A minibinder against a DUF4937 domain, worked through trial by trial

Target, a DUF4937 domain-containing protein from Bacillaceae: MLLKWIRCEVDEEKRATFSAAQEKWRDLKGCSGFLGQIGGWNAAKPQEACILAFWENLDFYQSFMSEKHDEIFERSRQKGTYHSISVDIVKVKQDIEFRHISMTEVLQKSKMMYVVHSNRIKEKQILSNVIKQDKHILATFLSENQFAVLCASMELPPSEWKNTPYTQVKLESAWTVV
Starting binder, a 77-residue minibinder: MRDADIPAPGWRVSFDPAELRSAAERNGTASLRLKDADGKSDRRLRISFSPFGVRYHLENGDESLIDELREILRPYF

Co-folded model of the target and the binder:
Amino acid sequence: MLLKWIRCEVDEEKRATFSAAQEKWRDLKGCSGFLGQIGGWNAAKPQEACILAFWENLDFYQSFMSEKHDEIFERSRQKGTYHSISVDIVKVKQDIEFRHISMTEVLQKSKMMYVVHSNRIKEKQILSNVIKQDKHILATFLSENQFAVLCASMELPPSEWKNTPYTQVKLESAWTVV
Amino acid sequence: MRDADIPAPGWRVSFDPAELRSAAERNGTASLRLKDADGKSDRRLRISFSPFGVRYHLENGDESLIDELREILRPYF
């Protein structure tokens, strides 16, 4: 599985326009190898829009970018709604857990997303068990070496993994594509 | 001291290849200049290296431009 982690800096006067443009990405639905997309605003940085896209692999992602991305981007009118963009691409092999629900249901039911920056074996062990410790954690995605993603149905309480740097995203349900 | 200057359809990117390679080796950050073909826009591309991945940060850019830059710049690190 390939994760694309996107952060955009959006001036306050452009937030509504950015959000409306982001809603037009529903054309991702049905693209070969597309698994889902969620996004929202950084709880600690109100002008930072955060998007996470899920792809089966790099080949499907690259085919989409070469064949379909620019058409959707133009139709959305997203150009000019943000003034900077950062992109990270990471792989998740086998460290994926769902709370007895499908990935589609996870993405639709999630209200919060936590991106946890960890590269220590001890923290990875804590994160791999976290879904069993809190029923509001709907899924975990652990990359081999860069970050972990926790999808949650509500804001999570203080816990041991929160001692590691993380980004908390308040998800916009209108930005969800499954 | 010579910067590389790579043209592409609609834009060009300029950077110091030694600086870019050094940043990749040290897990640092390199700054590159991105100009539109008409020369009216001058944007900063930042590439941050780590043992775990490569982050592209672009002012006034988009995902498609990031992907083009990733492909063009790959041989230099």

The starting binder meets the target in three places. Its strand 5 (residues 53 to 59) pairs backbone to backbone with a target strand, at the target's I85 and V87. Its helix 2, from E63 onward, lies near the target's K4, Y61, M65, H69 and D70. Between them, the loop at N60 to D62 reaches the target's H83, Y82 and F73, while F52, just before the strand, touches the target's loop at N145 and Q146. The surface is mixed: nonpolar patches sit beside charged residues such as K4, R7, D70 and D88.

All structures and binding outcomes here are computed; none has been measured. Each trial alters the best design so far, called the template, and L58->H means that leucine 58 of the binder becomes histidine.

Trial 1. Do L58->H and I66->F together compromise binding relative to the template?
Prediction: Yes, they compromise it. In the template, L58 on strand 5 shares a backbone-to-backbone H-bond with the target's I85, and I66 on helix 2 rests against the target's V87. With both changes, the model finds no placement it can trust. Histidine is more polar than leucine and phenylalanine bulkier than isoleucine, so either may be at fault. The template stays.

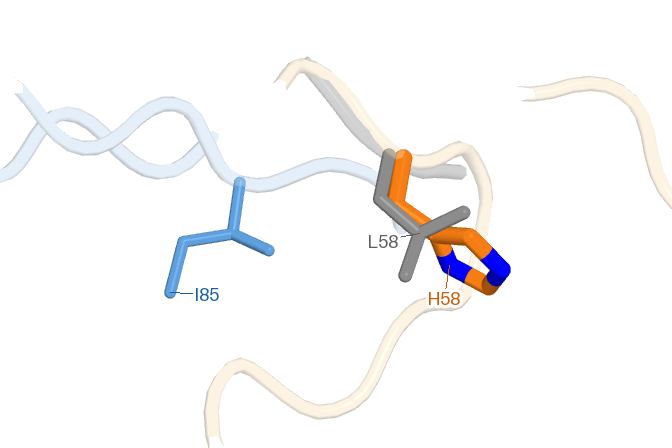
Close-up of L58->H, with the old side chain in gray, the new one in orange and the target's I85 in blue. Throughout, dashed lines are the polar contacts of just the one model drawn; the text goes by what most predictions agree on, which may be fewer bonds.

Trial 2. Predict the outcome of L58->R with G61->A on complex formation with the target.
Prediction: Complex formation is disfavoured. L58 makes the same strand pairing with the target's I85, and G61, in the loop, uses its backbone to H-bond the target's Y82. Neither contact can be read in the variant, whose placement is unreliable. Arginine puts a charge where leucine had none, a possible cause, but the two changes are not separated. The template is kept.

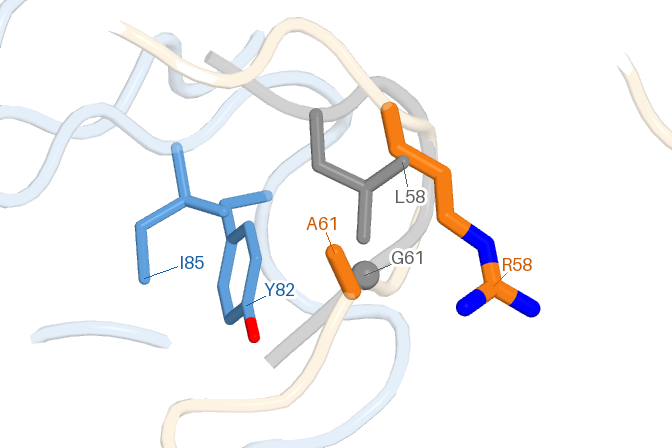
Close-up of L58->R and G61->A, with the target's Y82 and I85.

Trial 3. Does the S64->G variant show enhanced affinity over the template?
Prediction: No, diminished. S64 sits on helix 2 and H-bonds the target's D70. Glycine has no side chain to make any such contact, which probably contributes, and the model cannot place this variant with confidence. As the only change, it carries the loss by itself. Serine remains.

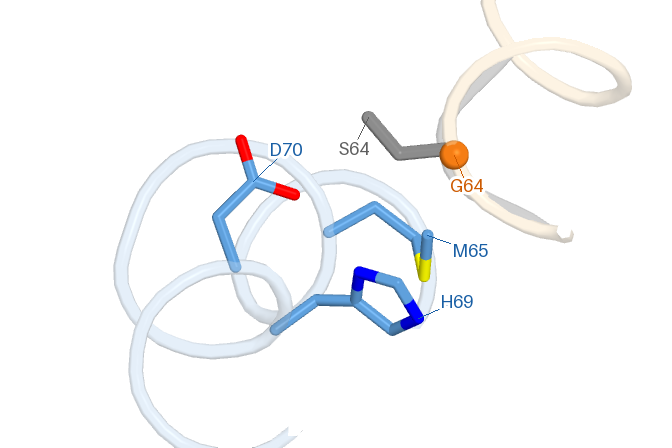
Close-up of S64->G, with the target's M65, H69 and D70.

Trial 4. Is the variant with F52->D, R55->N and S64->M going to bind the target worse?
Prediction: No, far better. F52 lay against the target's N119, N145 and Q146; D52 instead H-bonds the backbone of the target's E144, touches S143 and pairs backbone to backbone with K91. On strand 5, R55 had a salt bridge with the target's D88 but sat near the like charge of R7; N55 H-bonds the target's S86 and D88. On helix 2, M64 gives up serine's H-bond and lies against the target's D70 and F73. V54 also gains backbone pairing with the target's I89. Swapping a greasy ring for a polar side chain beside a polar loop may help, but the credit cannot be divided. All three changes enter the template.

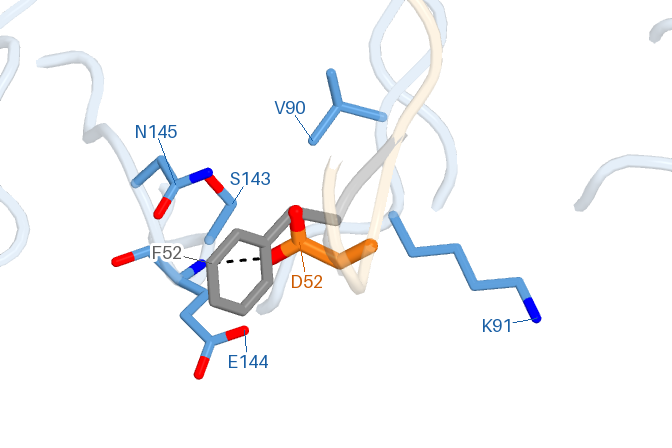
Close-up of F52->D, with the earlier binder laid onto the variant's pose and the target's V90, K91, S143, E144 and N145 drawn.

Trial 5. Had R70->W been adopted, would the binder have held onto the target more firmly?
Prediction: No, less firmly. R70, on helix 2, lies against the target's I89. W70 keeps that contact and adds the target's L58, while the binder's D67 gains an H-bond to the target's H69. On contacts alone this looks like a gain, so they do not explain the loss. Arginine stays in the template.

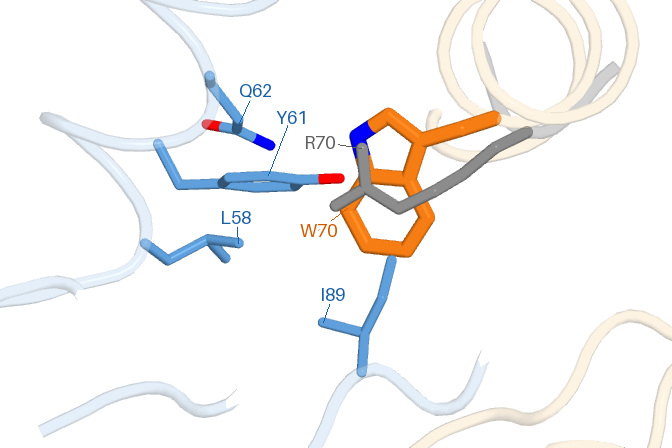
Close-up of R70->W, with the target's L58, Y61, Q62 and I89.

Trial 6. Do Y56->E, D62->Q and M64->Y together compromise binding relative to the template?
Prediction: Yes, severely. Y56 pairs through its backbone with the target's V87 in the middle of strand 5, D62 in the loop touches the target's F73 and Y82, and M64 lies against D70 and F73. No dependable placement survives the three changes. Glutamate replaces an aromatic ring with a charge, a plausible source of trouble, though no single change can be blamed. The template is unchanged.

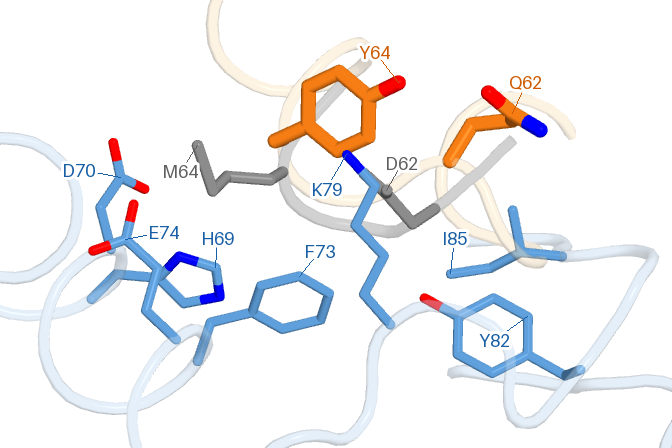
Close-up of D62->Q and M64->Y, with the variant laid onto the earlier design's pose and the target's H69, D70, F73, E74, K79, Y82 and I85 drawn.

Trial 7. Predict the outcome of L58->T with D67->I on complex formation with the target.
Prediction: Complex formation is disfavoured. T58 keeps the backbone pairing with the target's I85. On helix 2, D67 touched the target's M65, and I67 touches both M65 and H69. Elsewhere, I66 loses its contact with the target's I85 and R70 its contact with I89. Those losses of nonpolar contact may matter, but they cannot be traced to one change. Neither is carried forward.

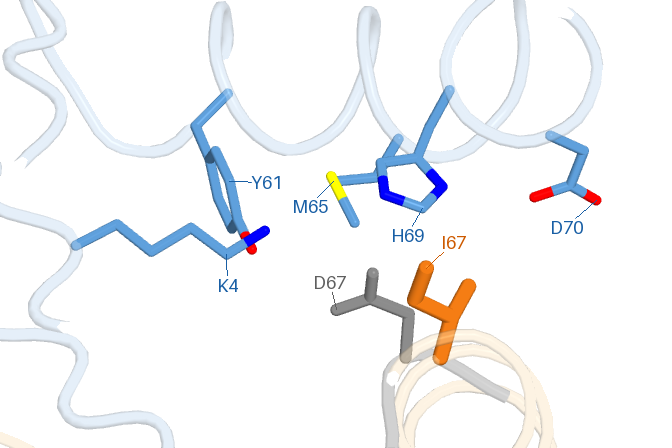
Close-up of D67->I, with the target's K4, Y61, M65, H69 and D70.

Trial 8. Does the M64->D variant show enhanced affinity over the template?
Prediction: No, comparable. M64 lies against the target's D70 and F73. D64 still touches F73 but brings a negative charge close to D70, which is also negative. E63 loses its H-bond to the target's H69, while R70 reaches Y61 and R74 H-bonds Q62. These gains may offset the unfavourable charge. Methionine stays in the template.

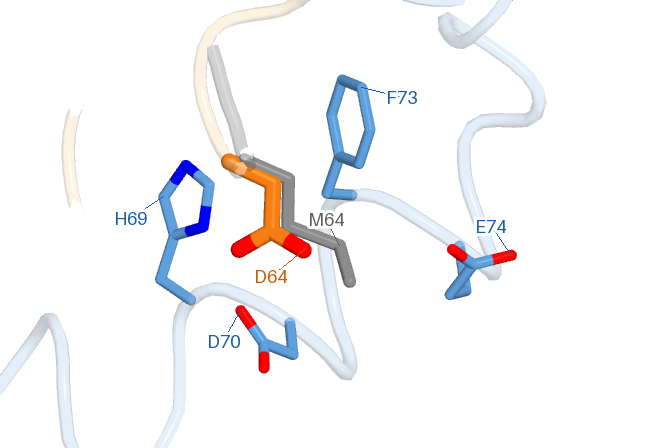
Close-up of M64->D, with the target's H69, D70, F73 and E74.

Trial 9. Is the E63->N variant going to bind the target worse?
Prediction: Yes, worse. E63 opens helix 2 with a salt bridge to the target's K4 and an H-bond to H69, and it also touches I85. N63 still H-bonds K4, touches I85 and keeps its backbone H-bond to Y82, but the salt bridge and the H69 contacts are gone. Asparagine is neutral, so it cannot answer lysine's positive charge, the likely reason for the loss. Glutamate is retained.

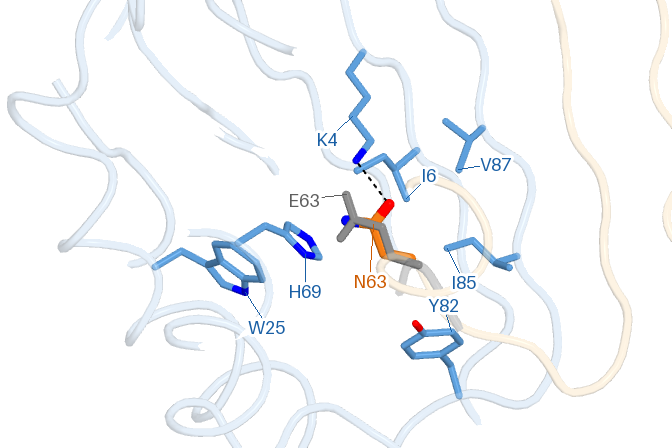
Close-up of E63->N, with the target's K4, I6, W25, H69, Y82, I85 and V87.

Trial 10. Had Y56->I, L58->M and M64->I been adopted together, would the binder have held onto the target more firmly?
Prediction: No, less firmly. I56 and M58 keep their backbone pairing with the target's V87 and I85, and I64 touches H69 as well as D70 and F73. Around them, E59 loses an H-bond to the target's S84 and E63 one to H69, while D67 gains one to H69 and R74 one to Q62. This even exchange does not explain the result or show which change is responsible. The template stands.

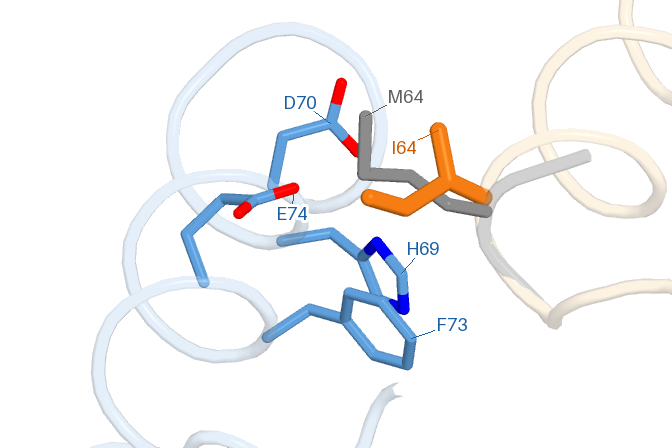
Close-up of M64->I, with the target's H69, D70, F73 and E74.

Trial 11. Does R43->L compromise binding relative to the template?
Prediction: No, it's an improvement. Residue 43 is on strand 4, away from the target, and neither arginine nor leucine makes a lasting contact there. At the interface, H57 gains an H-bond to the backbone of the target's I85, and R70 loses its contact with I89. So small a shift leaves the cause open. L43 joins the template.

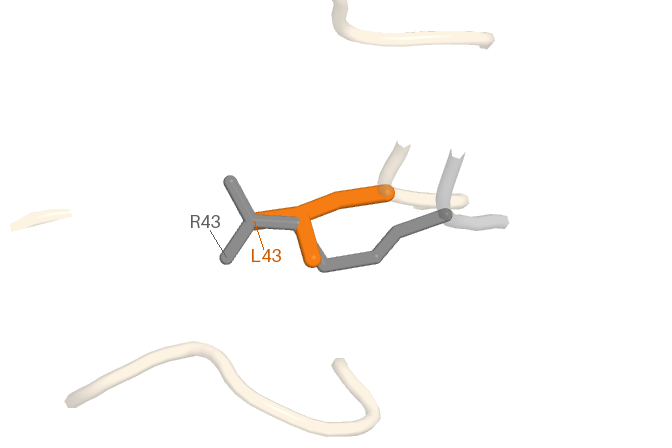
Close-up of R43->L, where no target residue is close enough to be drawn.

Trial 12. Predict the outcome of G53->S with R74->Y on complex formation with the target.
Prediction: Complex formation is favoured. G53, at the start of strand 5, only grazed the target's I89; S53 lies against V90. At the far end of helix 2, R74 brushed the target's Q62, and Y74 does little more, lightly meeting L58 and Q62. D52 gives up its H-bond to the backbone of E144. Serine's added side chain may help, but the two changes were made together. Both are carried forward.

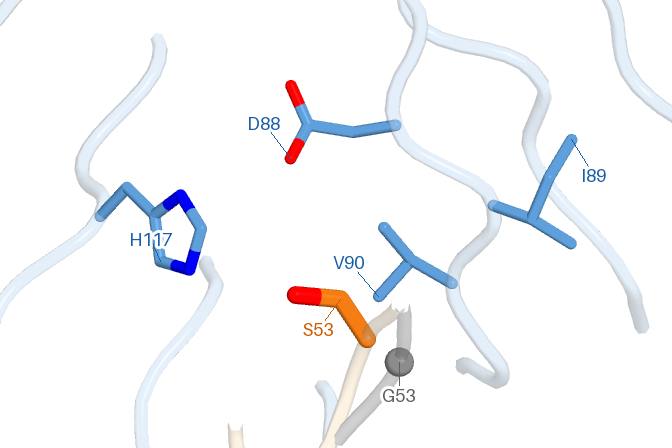
Close-up of G53->S, with the target's D88, I89, V90 and H117.

Trial 13. Does the V54->E variant show enhanced affinity over the template?
Prediction: No, strongly diminished. V54 lies on strand 5 and pairs backbone to backbone with the target's I89. With glutamate there, the model gives no reliable placement. A charged side chain in place of a small nonpolar one is a likely cause, and no other change shares the blame. Valine stays.

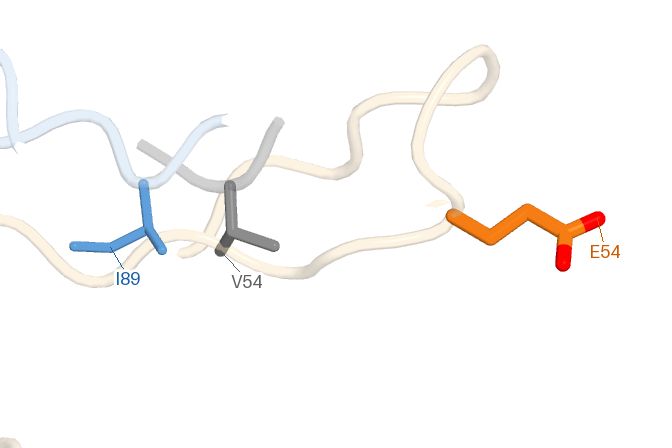
Close-up of V54->E, with the variant laid onto the earlier design's pose and the target's I89 drawn.

Trial 14. Is the E71->R variant going to bind the target worse?
Prediction: No, about equally. E71, on helix 2, only skims the target's Q62 and M65, and R71 has no lasting contact at all. Reversing the charge probably matters little because the side chain contributes so little here. The template keeps glutamate.

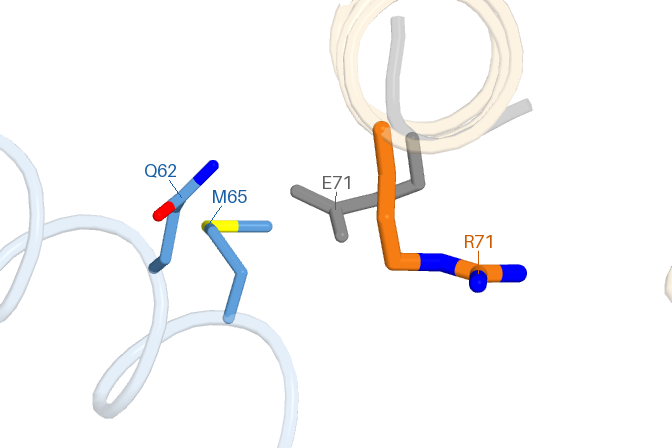
Close-up of E71->R, with the target's Q62 and M65.

Trial 15. Had D52->Y been adopted, would the binder have held onto the target more firmly?
Prediction: No, less firmly. D52 now H-bonds the side chains of the target's S143 and N145 and the backbone of N145 and Q146. Y52 leaves all of these for an H-bond to H117 and contact with H117 and F147. The large aromatic ring probably cannot replace what a small, charged side chain does at this polar loop. Aspartate stays.

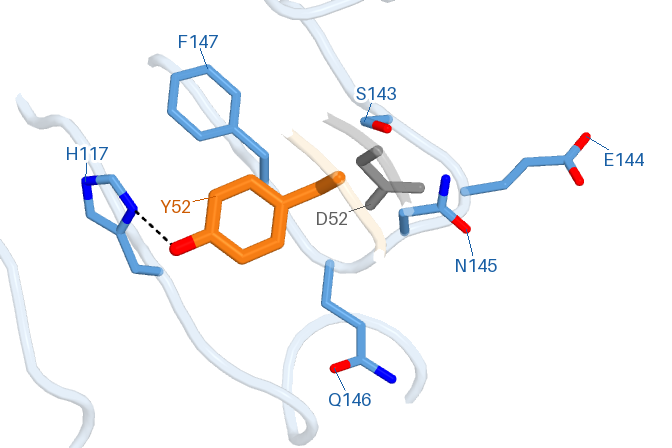
Close-up of D52->Y, with the target's H117, S143, E144, N145, Q146 and F147.

Trial 16. Do Y56->F and D67->N together compromise binding relative to the template?
Prediction: No, they match it. F56 keeps the backbone pairing with the target's V87. D67 had a salt bridge with K4 and an H-bond to H69; N67 instead H-bonds D70 and the backbone of M65. H57 loses its H-bond to the backbone of I85, and I66 its contacts with I85 and V87, while M64 reaches E74 and E71 H-bonds the target's S66. Asparagine is still polar, which may be why the exchange is tolerated. The template is not replaced.

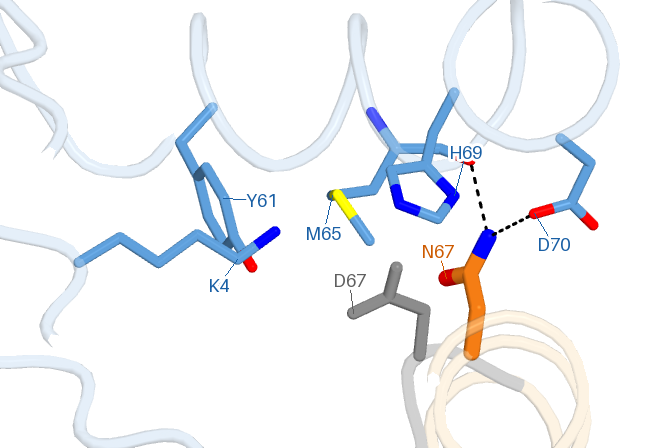
Close-up of D67->N, with the target's K4, Y61, M65, H69 and D70.

The overall best is therefore the design from trial 12, with F52->D, R55->N, S64->M, R43->L, G53->S and R74->Y. It is predicted to bind far better than the starting design.

Final binder: MRDADIPAPGWRVSFDPAELRSAAERNGTASLRLKDADGKSDLRLRISFSPDSVNYHLENGDEMLIDELREILYPYF

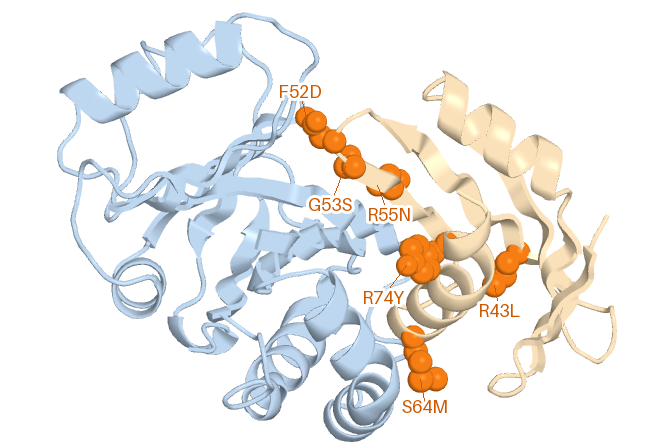
The whole final complex, with the target in pale blue, the binder in pale orange and the side chains that differ from the start as orange spheres.

What does this target want from a binder? The predictions favor a strand that pairs with the target's I85, V87 and I89 through positions 58, 56 and 54. Position 54 should stay nonpolar: glutamate alone was severely costly. Leucine looks best at 58, since histidine, arginine, threonine and methionine all appeared in losing sets, though never alone. At 56 an aromatic seems suitable: phenylalanine was tolerated, while glutamate and isoleucine appeared only in losing combinations.

Beside the target's polar loop at S143 to Q146, position 52 favors a small acidic side chain over a bulky aromatic. Asparagine at 55 suits the target's S86 and D88, and serine at 53 sits well by V90, but both arrived with other changes.

On the helix, position 63 wants glutamate to answer K4. Position 64 needs a side chain, as glycine lost to serine, yet methionine and aspartate perform alike. Position 67 appears to accept aspartate or asparagine; isoleucine lost, though alongside a change at 58. Arginine is preferred to tryptophan at 70, while 71 tolerates either charge. Leucine at 43 helps from outside the interface, for reasons the contacts do not reveal.

Above all, the predictions advise against putting a charge at 54, giving up the negative charge at 63, or judging a change only by the contacts it adds.